Minibinder design against a GAF domain-containing protein from Bacteroidia

Target sequence: MSKKLEKYDRLYEQIKQYIVTTEDIWARLATMEAVLHHKMQTFFWTGVYVLVDDELLVRSYQGPVACQKLRHHTGVCWAAVSSGKTVIVPNVEEFPGHIACNSASKSEIVIPLRDREGKVFGCLDVDSDRPDAFDEEDEQGLCKILSLLYSN

Starting binder sequence: MEREVLERHRIDAADGDSILEVTIFRRPDGDLAAEVRFGTPDSSNGNPVFGGDSYQNEVQDLDEARAFLRRFIGFFSREDAAKLRFEPAQ

Backbone model:
Amino acid sequence: MSKKLEKYDRLYEQIKQYIVTTEDIWARLATMEAVLHHKMQTFFWTGVYVLVDDELLVRSYQGPVACQKLRHHTGVCWAAVSSGKTVIVPNVEEFPGHIACNSASKSEIVIPLRDREGKVFGCLDVDSDRPDAFDEEDEQGLCKILSLLYSN
Amino acid sequence: MEREVLERHRIDAADGDSILEVTIFRRPDGDLAAEVRFGTPDSSNGNPVFGGDSYQNEVQDLDEARAFLRRFIGFFSREDAAKLRFEPAQ
Repeated sequence: MSKKLEKYDRLYEQIKQYIVTTEDIWARLATMEAVLHHKMQTFFWTGVYVLVDDELLVRSYQGPVACQKLRHHTGVCWAAVSSGKTVIVPNVEEFPGHIACNSASKSEIVIPLRDREGKVFGCLDVDSDRPDAFDEEDEQGLCKILSLLYSN
Repeated sequence: MEREVLERHRIDAADGDSILEVTIFRRPDGDLAAEVRFGTPDSSNGNPVFGGDSYQNEVQDLDEARAFLRRFIGFFSREDAAKLRFEPAQ
């Protein structure tokens, strides 16, 4: 197991312990964001957007102020939500339809968030100020942590 | 007001489970846009079922629309992008 995956496994165990006090998914998401953002050096911005009507609205996040609304069905978050797939962007400047909320962001990973029925209701969005900061191990580690969202 | 569909094309994705629908259209306000929808086949009738929102981008002309669709789909799968066949511009 790589050092990055080992770090995600340690964070998974820590988050699992922290979230036992509530089943509220919004409290759990905020906790996940805070732990991940504090511990992961490449995480410049860590947050959640949710589908409300025809927009993606920011909910909880860590990092500098970002776009509060993502409209027009373009950008990395909309690509993840519309496809239902994780989107890993090594260089945001090269992503077709990219919307720059913060000029310091260089790379991004966005993971769709699903309800208990499997329907996409939003996304976890992580930006780095370093290019090529995310890979399939980040997807694996983040998805494992997100599996705690509905755990007992 | 309805949008005016100029081109529409469907691709069976290389993953074997997805259908991509690409549309180039004009909005009622006159703006040109390109759209990608992600769907799955309905085994009972073969028509796709689309469960998510679309991905869209405003474009200036047909060449830009086609270039965007190839780049966007190619971000997920270069093989699928190669399946895009637009009508000749003549």

All structures and outcomes here come from computational prediction, and real binding may differ.

The first round tests F38N/F72L on the starting design, which serves as the baseline. The binder's F38, in strand 3, rests against target S82 and S83, while F72, in helix 1, meets target A79, F95 and P96. The pair is predicted to loosen the binder's hold. N38 keeps only S83, and L72 only P96. Smaller side chains probably cover this surface less well, though the loss cannot be assigned to either replacement.

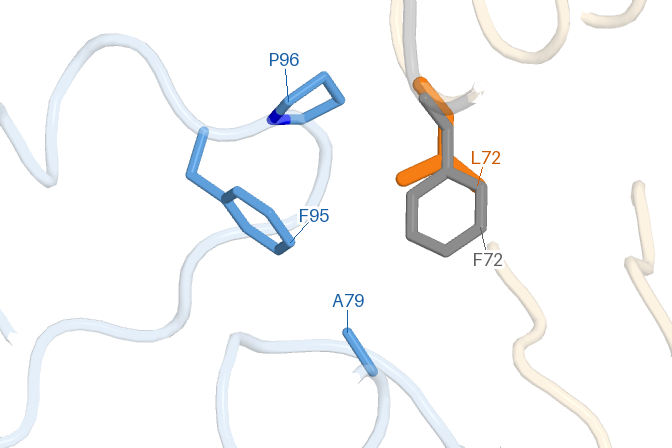
F72L beside target A79, F95 and P96, with the old side chain in gray, the new one in orange and target residues in blue. In every panel, a dashed line is a polar contact in that particular model; the text goes by what most predictions agree on, which may be fewer bonds.

Next comes Q56A in strand 5. Q56 lies against target H73 and hydrogen bonds through its backbone to H73 and T74. The variant is expected to fall short of the baseline. Alanine keeps the backbone pairing with H73 but loses the packing and the T74 bond, which suggests that the side chain adds something to the pairing.

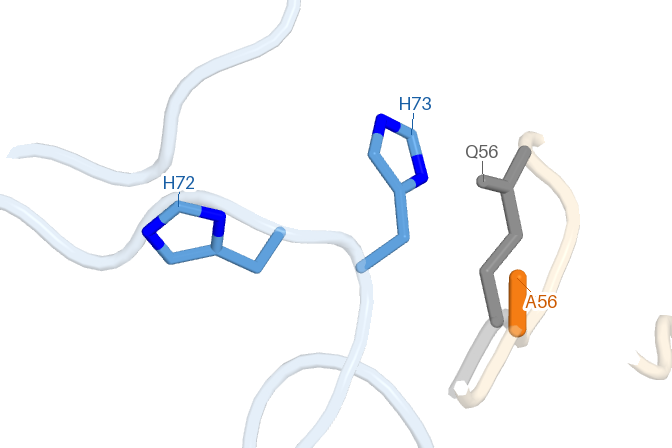
Q56A with target H72 and H73.

D15E lengthens a binder loop residue that forms a salt bridge with target K85. With it, predicted binding is much like that of the baseline, which stays unchanged. E15 finds no lasting partner, and the bond from binder Q56 to target T74 also goes. Neither link appears essential.

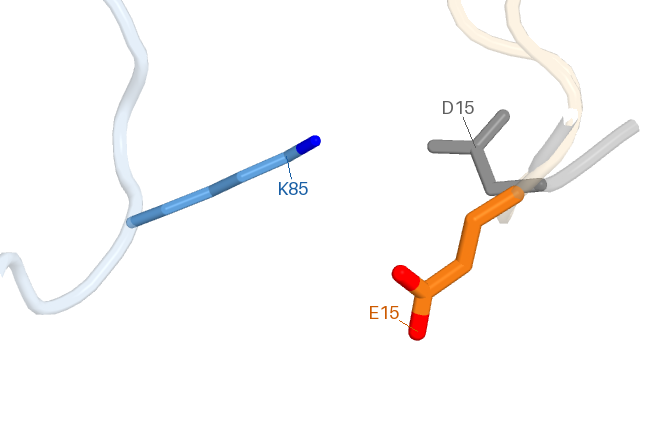
D15E with target K85.

F38Y adds a hydroxyl to the binder ring that lies over target S82 and S83. It tightens the modelled hold and becomes the baseline. Y38 touches the same serines. Elsewhere, binder F76 shifts from target S83 to F95, and binder Y55 leaves target H73. A more polar ring may suit serines, but those shifts also occur with F38N/F72L, so the contacts do not explain the gain.

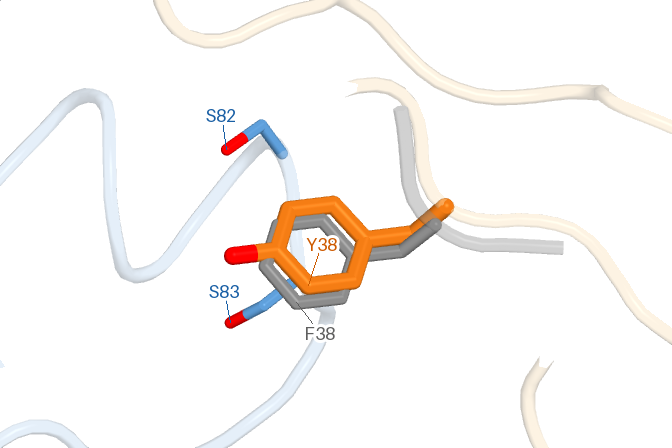
F38Y with target S82 and S83.

The following round makes D53H in a binder loop. D53 touches target H73 and W78, and its negative charge sits close to that of target D54. The variant is expected to surpass the baseline, and the replacement is carried forward. H53 lies against target L51 and W78 and hydrogen bonds to D54, while binder N57 gains a bond to target T74. Relief of charge repulsion, along with packing against nonpolar neighbors, is the likely benefit.

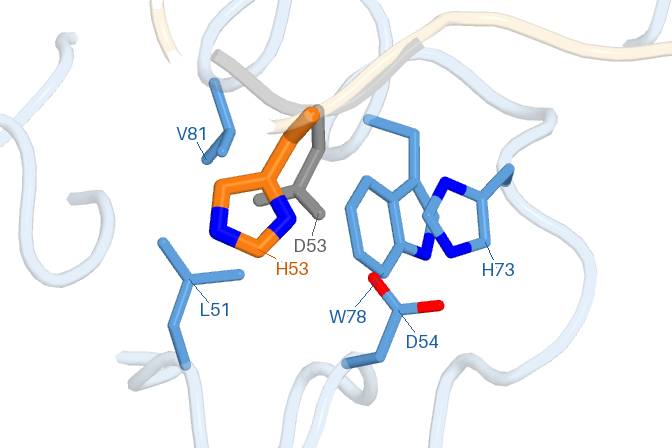
D53H with target L51, D54, H73, W78 and V81.

F76Y alters a helix 1 residue that sits against target V87 and F95. The result is a far weaker binder in the prediction. Y76 keeps V87 but loses F95, and binder F75 parts from target P96. A hydroxyl is probably hard to accommodate in this nonpolar patch, where it finds no hydrogen bond partner on the target.

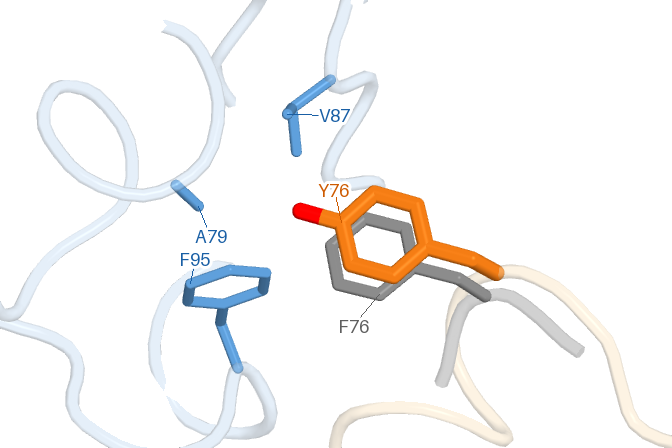
F76Y with target A79, V87 and F95.

Y55M/F76H combines changes in strand 5 and helix 1. Binder Y55 nestles among target T74, G75, W78, A79 and F95, hydrogen bonding to T74 and the backbone of G75 and P96, while F76 touches V87 and F95. Together the replacements leave the computed hold much looser. M55 retains T74, W78 and A79 without the hydrogen bonds, and H76 retains only V87. Both lose target F95, and either could be responsible.

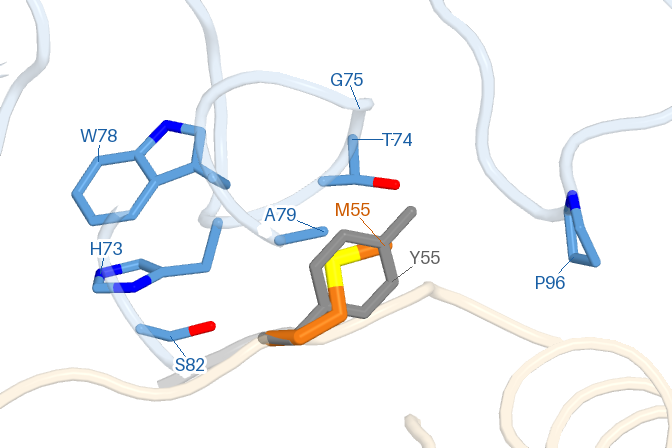
Y55M with target T74, G75, W78, A79 and P96.

Y55V puts a small, branched side chain in place of that same tyrosine, with its broad packing and hydrogen bonds. The variant is expected to roughly equal the baseline, and Y55 is retained. V55 touches only target A79, while binder S54 gains a backbone hydrogen bond to target S82. The strand may settle differently and compensate, but the contacts do not readily explain how so much can be given up.

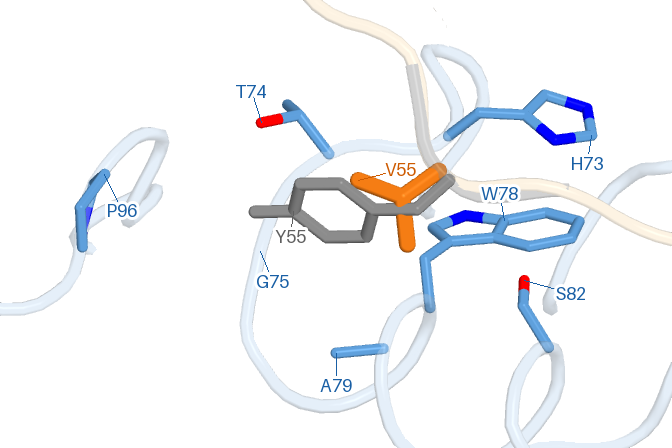
Y55V with target T74, G75, W78, A79 and S82.

F75I changes the helix 1 ring that spans target V89, F95 and P96. Predicted binding ends up far weaker than the baseline's. I75 no longer reaches V89. Binder Y55 and F76 both lose target F95, touching H73 and S83/K85 respectively, and binder F72 loses target P96. The large, flat ring seems to keep the surrounding aromatic cluster seated.

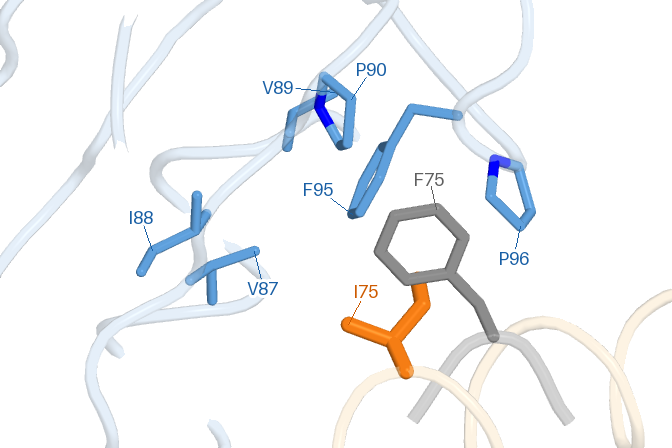
F75I with target V87, V89, F95 and P96.

The next pair is H53Q/Y55R. Binder H53 contacts target L51, D54 and W78, and Y55 occupies the site between target T74, W78 and F95. The modelled hold becomes far looser. The binder can no longer be placed reliably, so no new contacts can be described. A charged arginine in a largely nonpolar site is a plausible cause, but its effect cannot be separated from that of Q53.

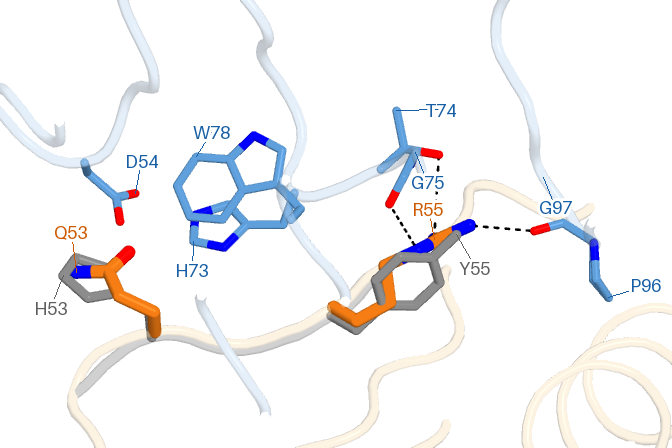
H53Q/Y55R with target D54, H73, T74, W78 and P96.

Y38R/F68Y changes the binder ring over target S82 and S83 and the helix 1 ring against target P96. The variant is expected to fall far short of the baseline. Its position on the target is again uncertain. Arginine might be repelled by nearby target K85, or the added hydroxyl might disturb packing at P96, but neither replacement is tested alone.

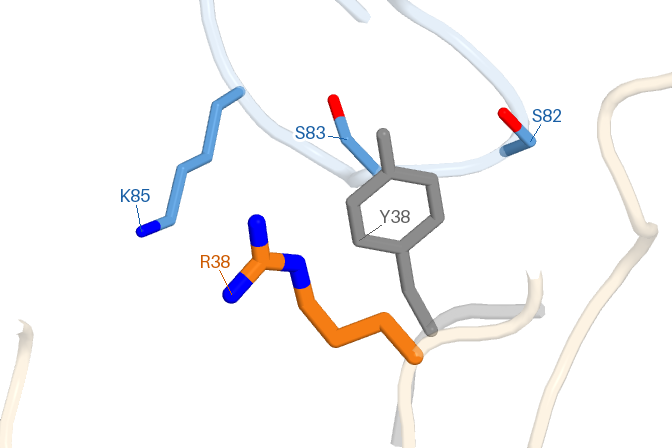
Y38R with target S82, S83 and K85.

F76T places a small polar residue where the binder's phenylalanine meets target V87 and F95. This gives a weaker binder in the model. T76 makes no consistent contact with the target, probably because it is too short. The setback is smaller than with tyrosine, suggesting that a gap here costs less than an ill-fitting polar ring.

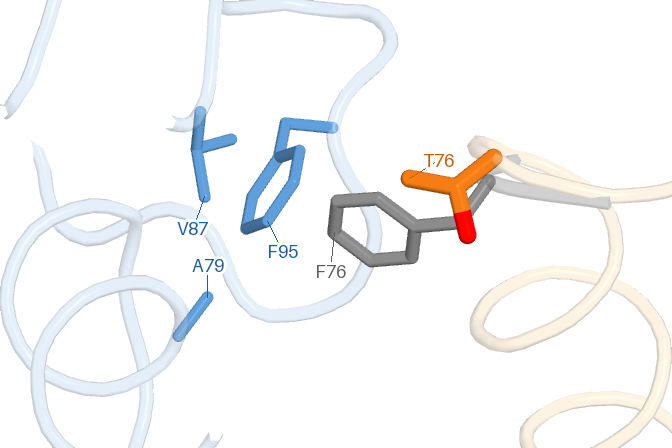
F76T with target A79, V87 and F95.

F75L tries leucine in place of the binder ring lying across target V89, F95 and P96. It leaves the predicted hold far looser than the baseline's. Like isoleucine, L75 keeps F95 and P96 but misses V89. Binder Y55 and F76 again lose target F95, and binder N57 loses its bond to target T74. Hydrophobicity alone appears insufficient without the reach and shape of phenylalanine.

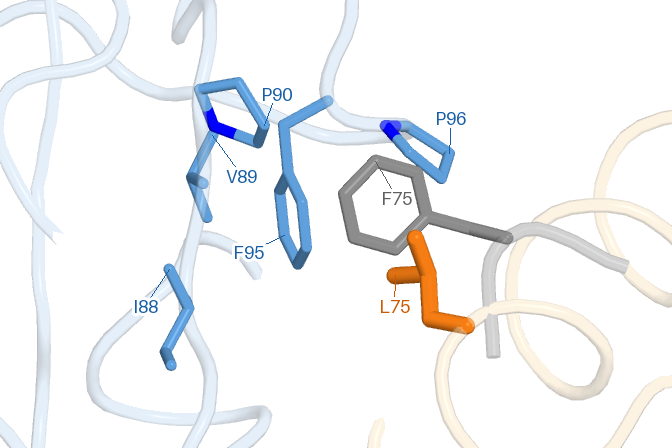
F75L with target V89, P90, F95 and P96.

Y55Q offers a flexible amide where the binder's tyrosine bonds to target T74, G75 and P96 and lies against W78, A79 and F95. The variant is expected to bind far less well than the baseline. Q55 still touches T74, W78 and A79 and hydrogen bonds to the backbone of G75 and A79. Since valine does better with less contact, the cost may lie in burying a flexible, polar side chain.

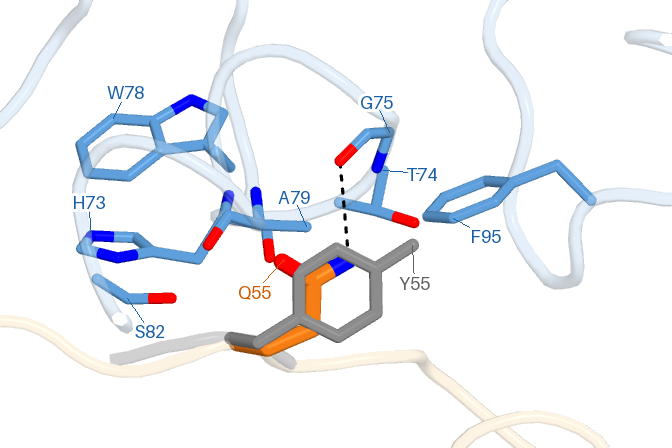
Y55Q with target T74, G75, W78, A79 and F95.

H53I replaces the binder histidine that touches target L51 and W78 and bonds to D54. Predicted binding is about the same, and the baseline keeps H53. Isoleucine gives up the hydrogen bond but extends the packing to target V81 and S82. This fits the idea that the earlier gain owes more to removing the negative charge and covering L51 and W78 than to histidine itself.

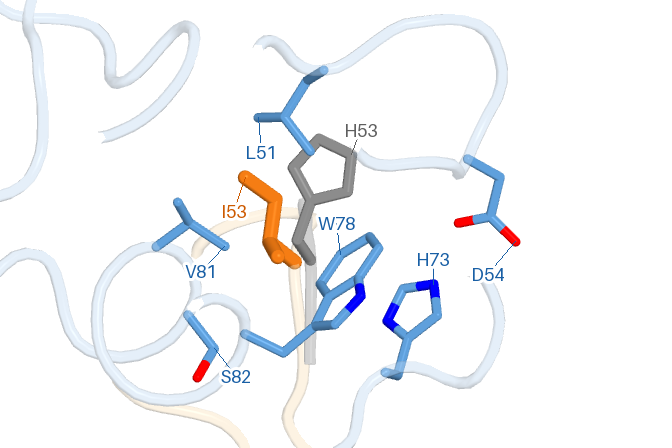
H53I with target L51, D54, W78, V81 and S82.

Y55I returns to the binder tyrosine set among target T74, G75, W78, A79 and F95. The computed hold is looser than the baseline's. I55 touches only W78 and A79. Binder S54 gains the backbone bond to target S82, as it does with valine, but binder N57 loses its bond to target T74. That loss may contribute, although why such similar side chains fare differently remains unclear.

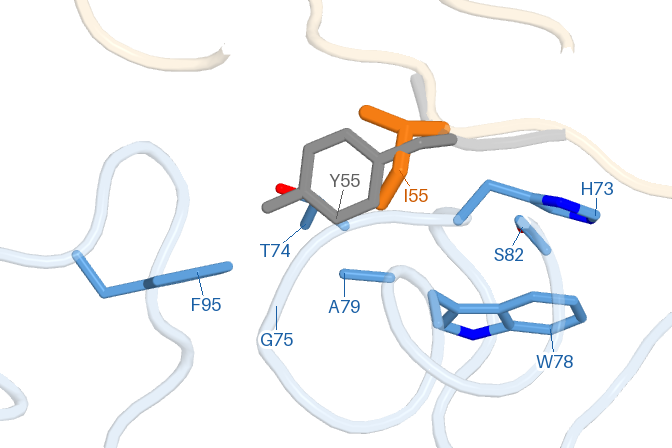
Y55I with target T74, W78, A79, S82 and F95.

G51N/A65G changes a loop position and a helix 1 position in the binder, neither of which is in regular contact with the target. The variant is expected to surpass the baseline and takes its place. N51 hydrogen bonds to the backbone of target S82, while G65 remains out of contact. The new bond is a plausible reason, but an indirect contribution from G65 cannot be excluded.

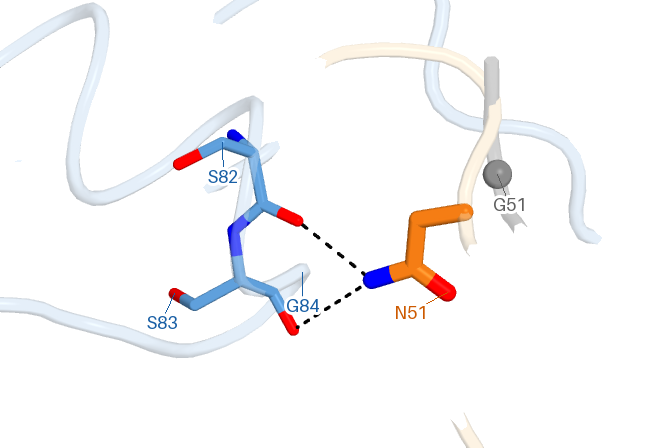
G51N with target S82, S83 and G84.

N45S alters a binder loop residue that has no persistent contact with the target. Modelled binding stays close to the baseline's, and the replacement is not kept. S45 makes no contact either, as might be expected away from the interface.

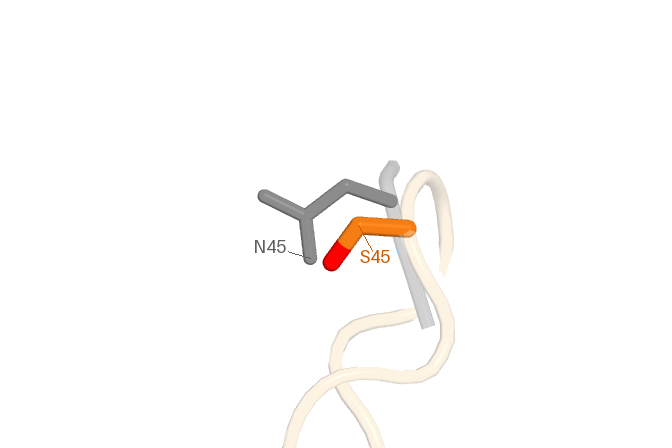
N45S, with no target residue near enough to be drawn.

The best design overall carries F38Y/G51N/D53H/A65G. It has a confidently modelled interface and is predicted to bind far better than the starting design.

Final binder sequence: MEREVLERHRIDAADGDSILEVTIFRRPDGDLAAEVRYGTPDSSNGNPVFNGHSYQNEVQDLDEGRAFLRRFIGFFSREDAAKLRFEPAQ

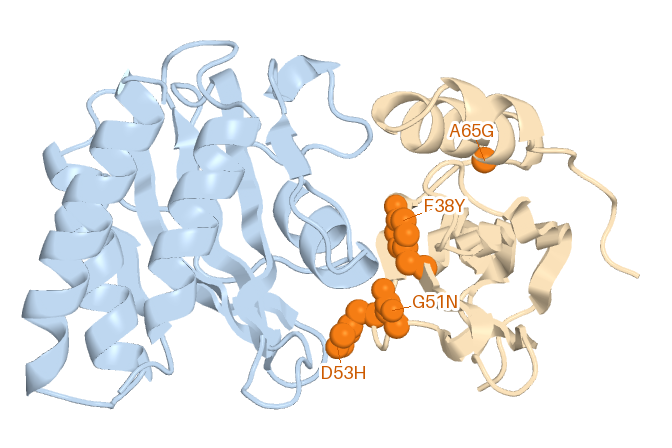
The final complex, with the target in pale blue, the binder in pale orange and side chains that differ from the start as orange spheres.

The predictions favor a binder that covers target A79, V87, V89, F95 and P96 with aromatic rings. Phenylalanine is preferred at binder positions 75 and 76, so avoid aliphatic residues at 75 and polar ones at 76. F68 and F72 complete this cluster, although they are changed only in losing pairs.

In strand 5, the predictions favor Q56 against target H73 and tyrosine at binder position 55, beside target W78. Valine is tolerated at 55, but isoleucine and especially glutamine are not. Binder position 53 wants histidine or isoleucine over target L51 and W78, with no negative charge near target D54. At target S82 and S83, binder Y38 is favored, as is N51 when accompanied by G65. The salt bridge to target K85 and the choice between asparagine and serine at binder position 45 appear to matter little.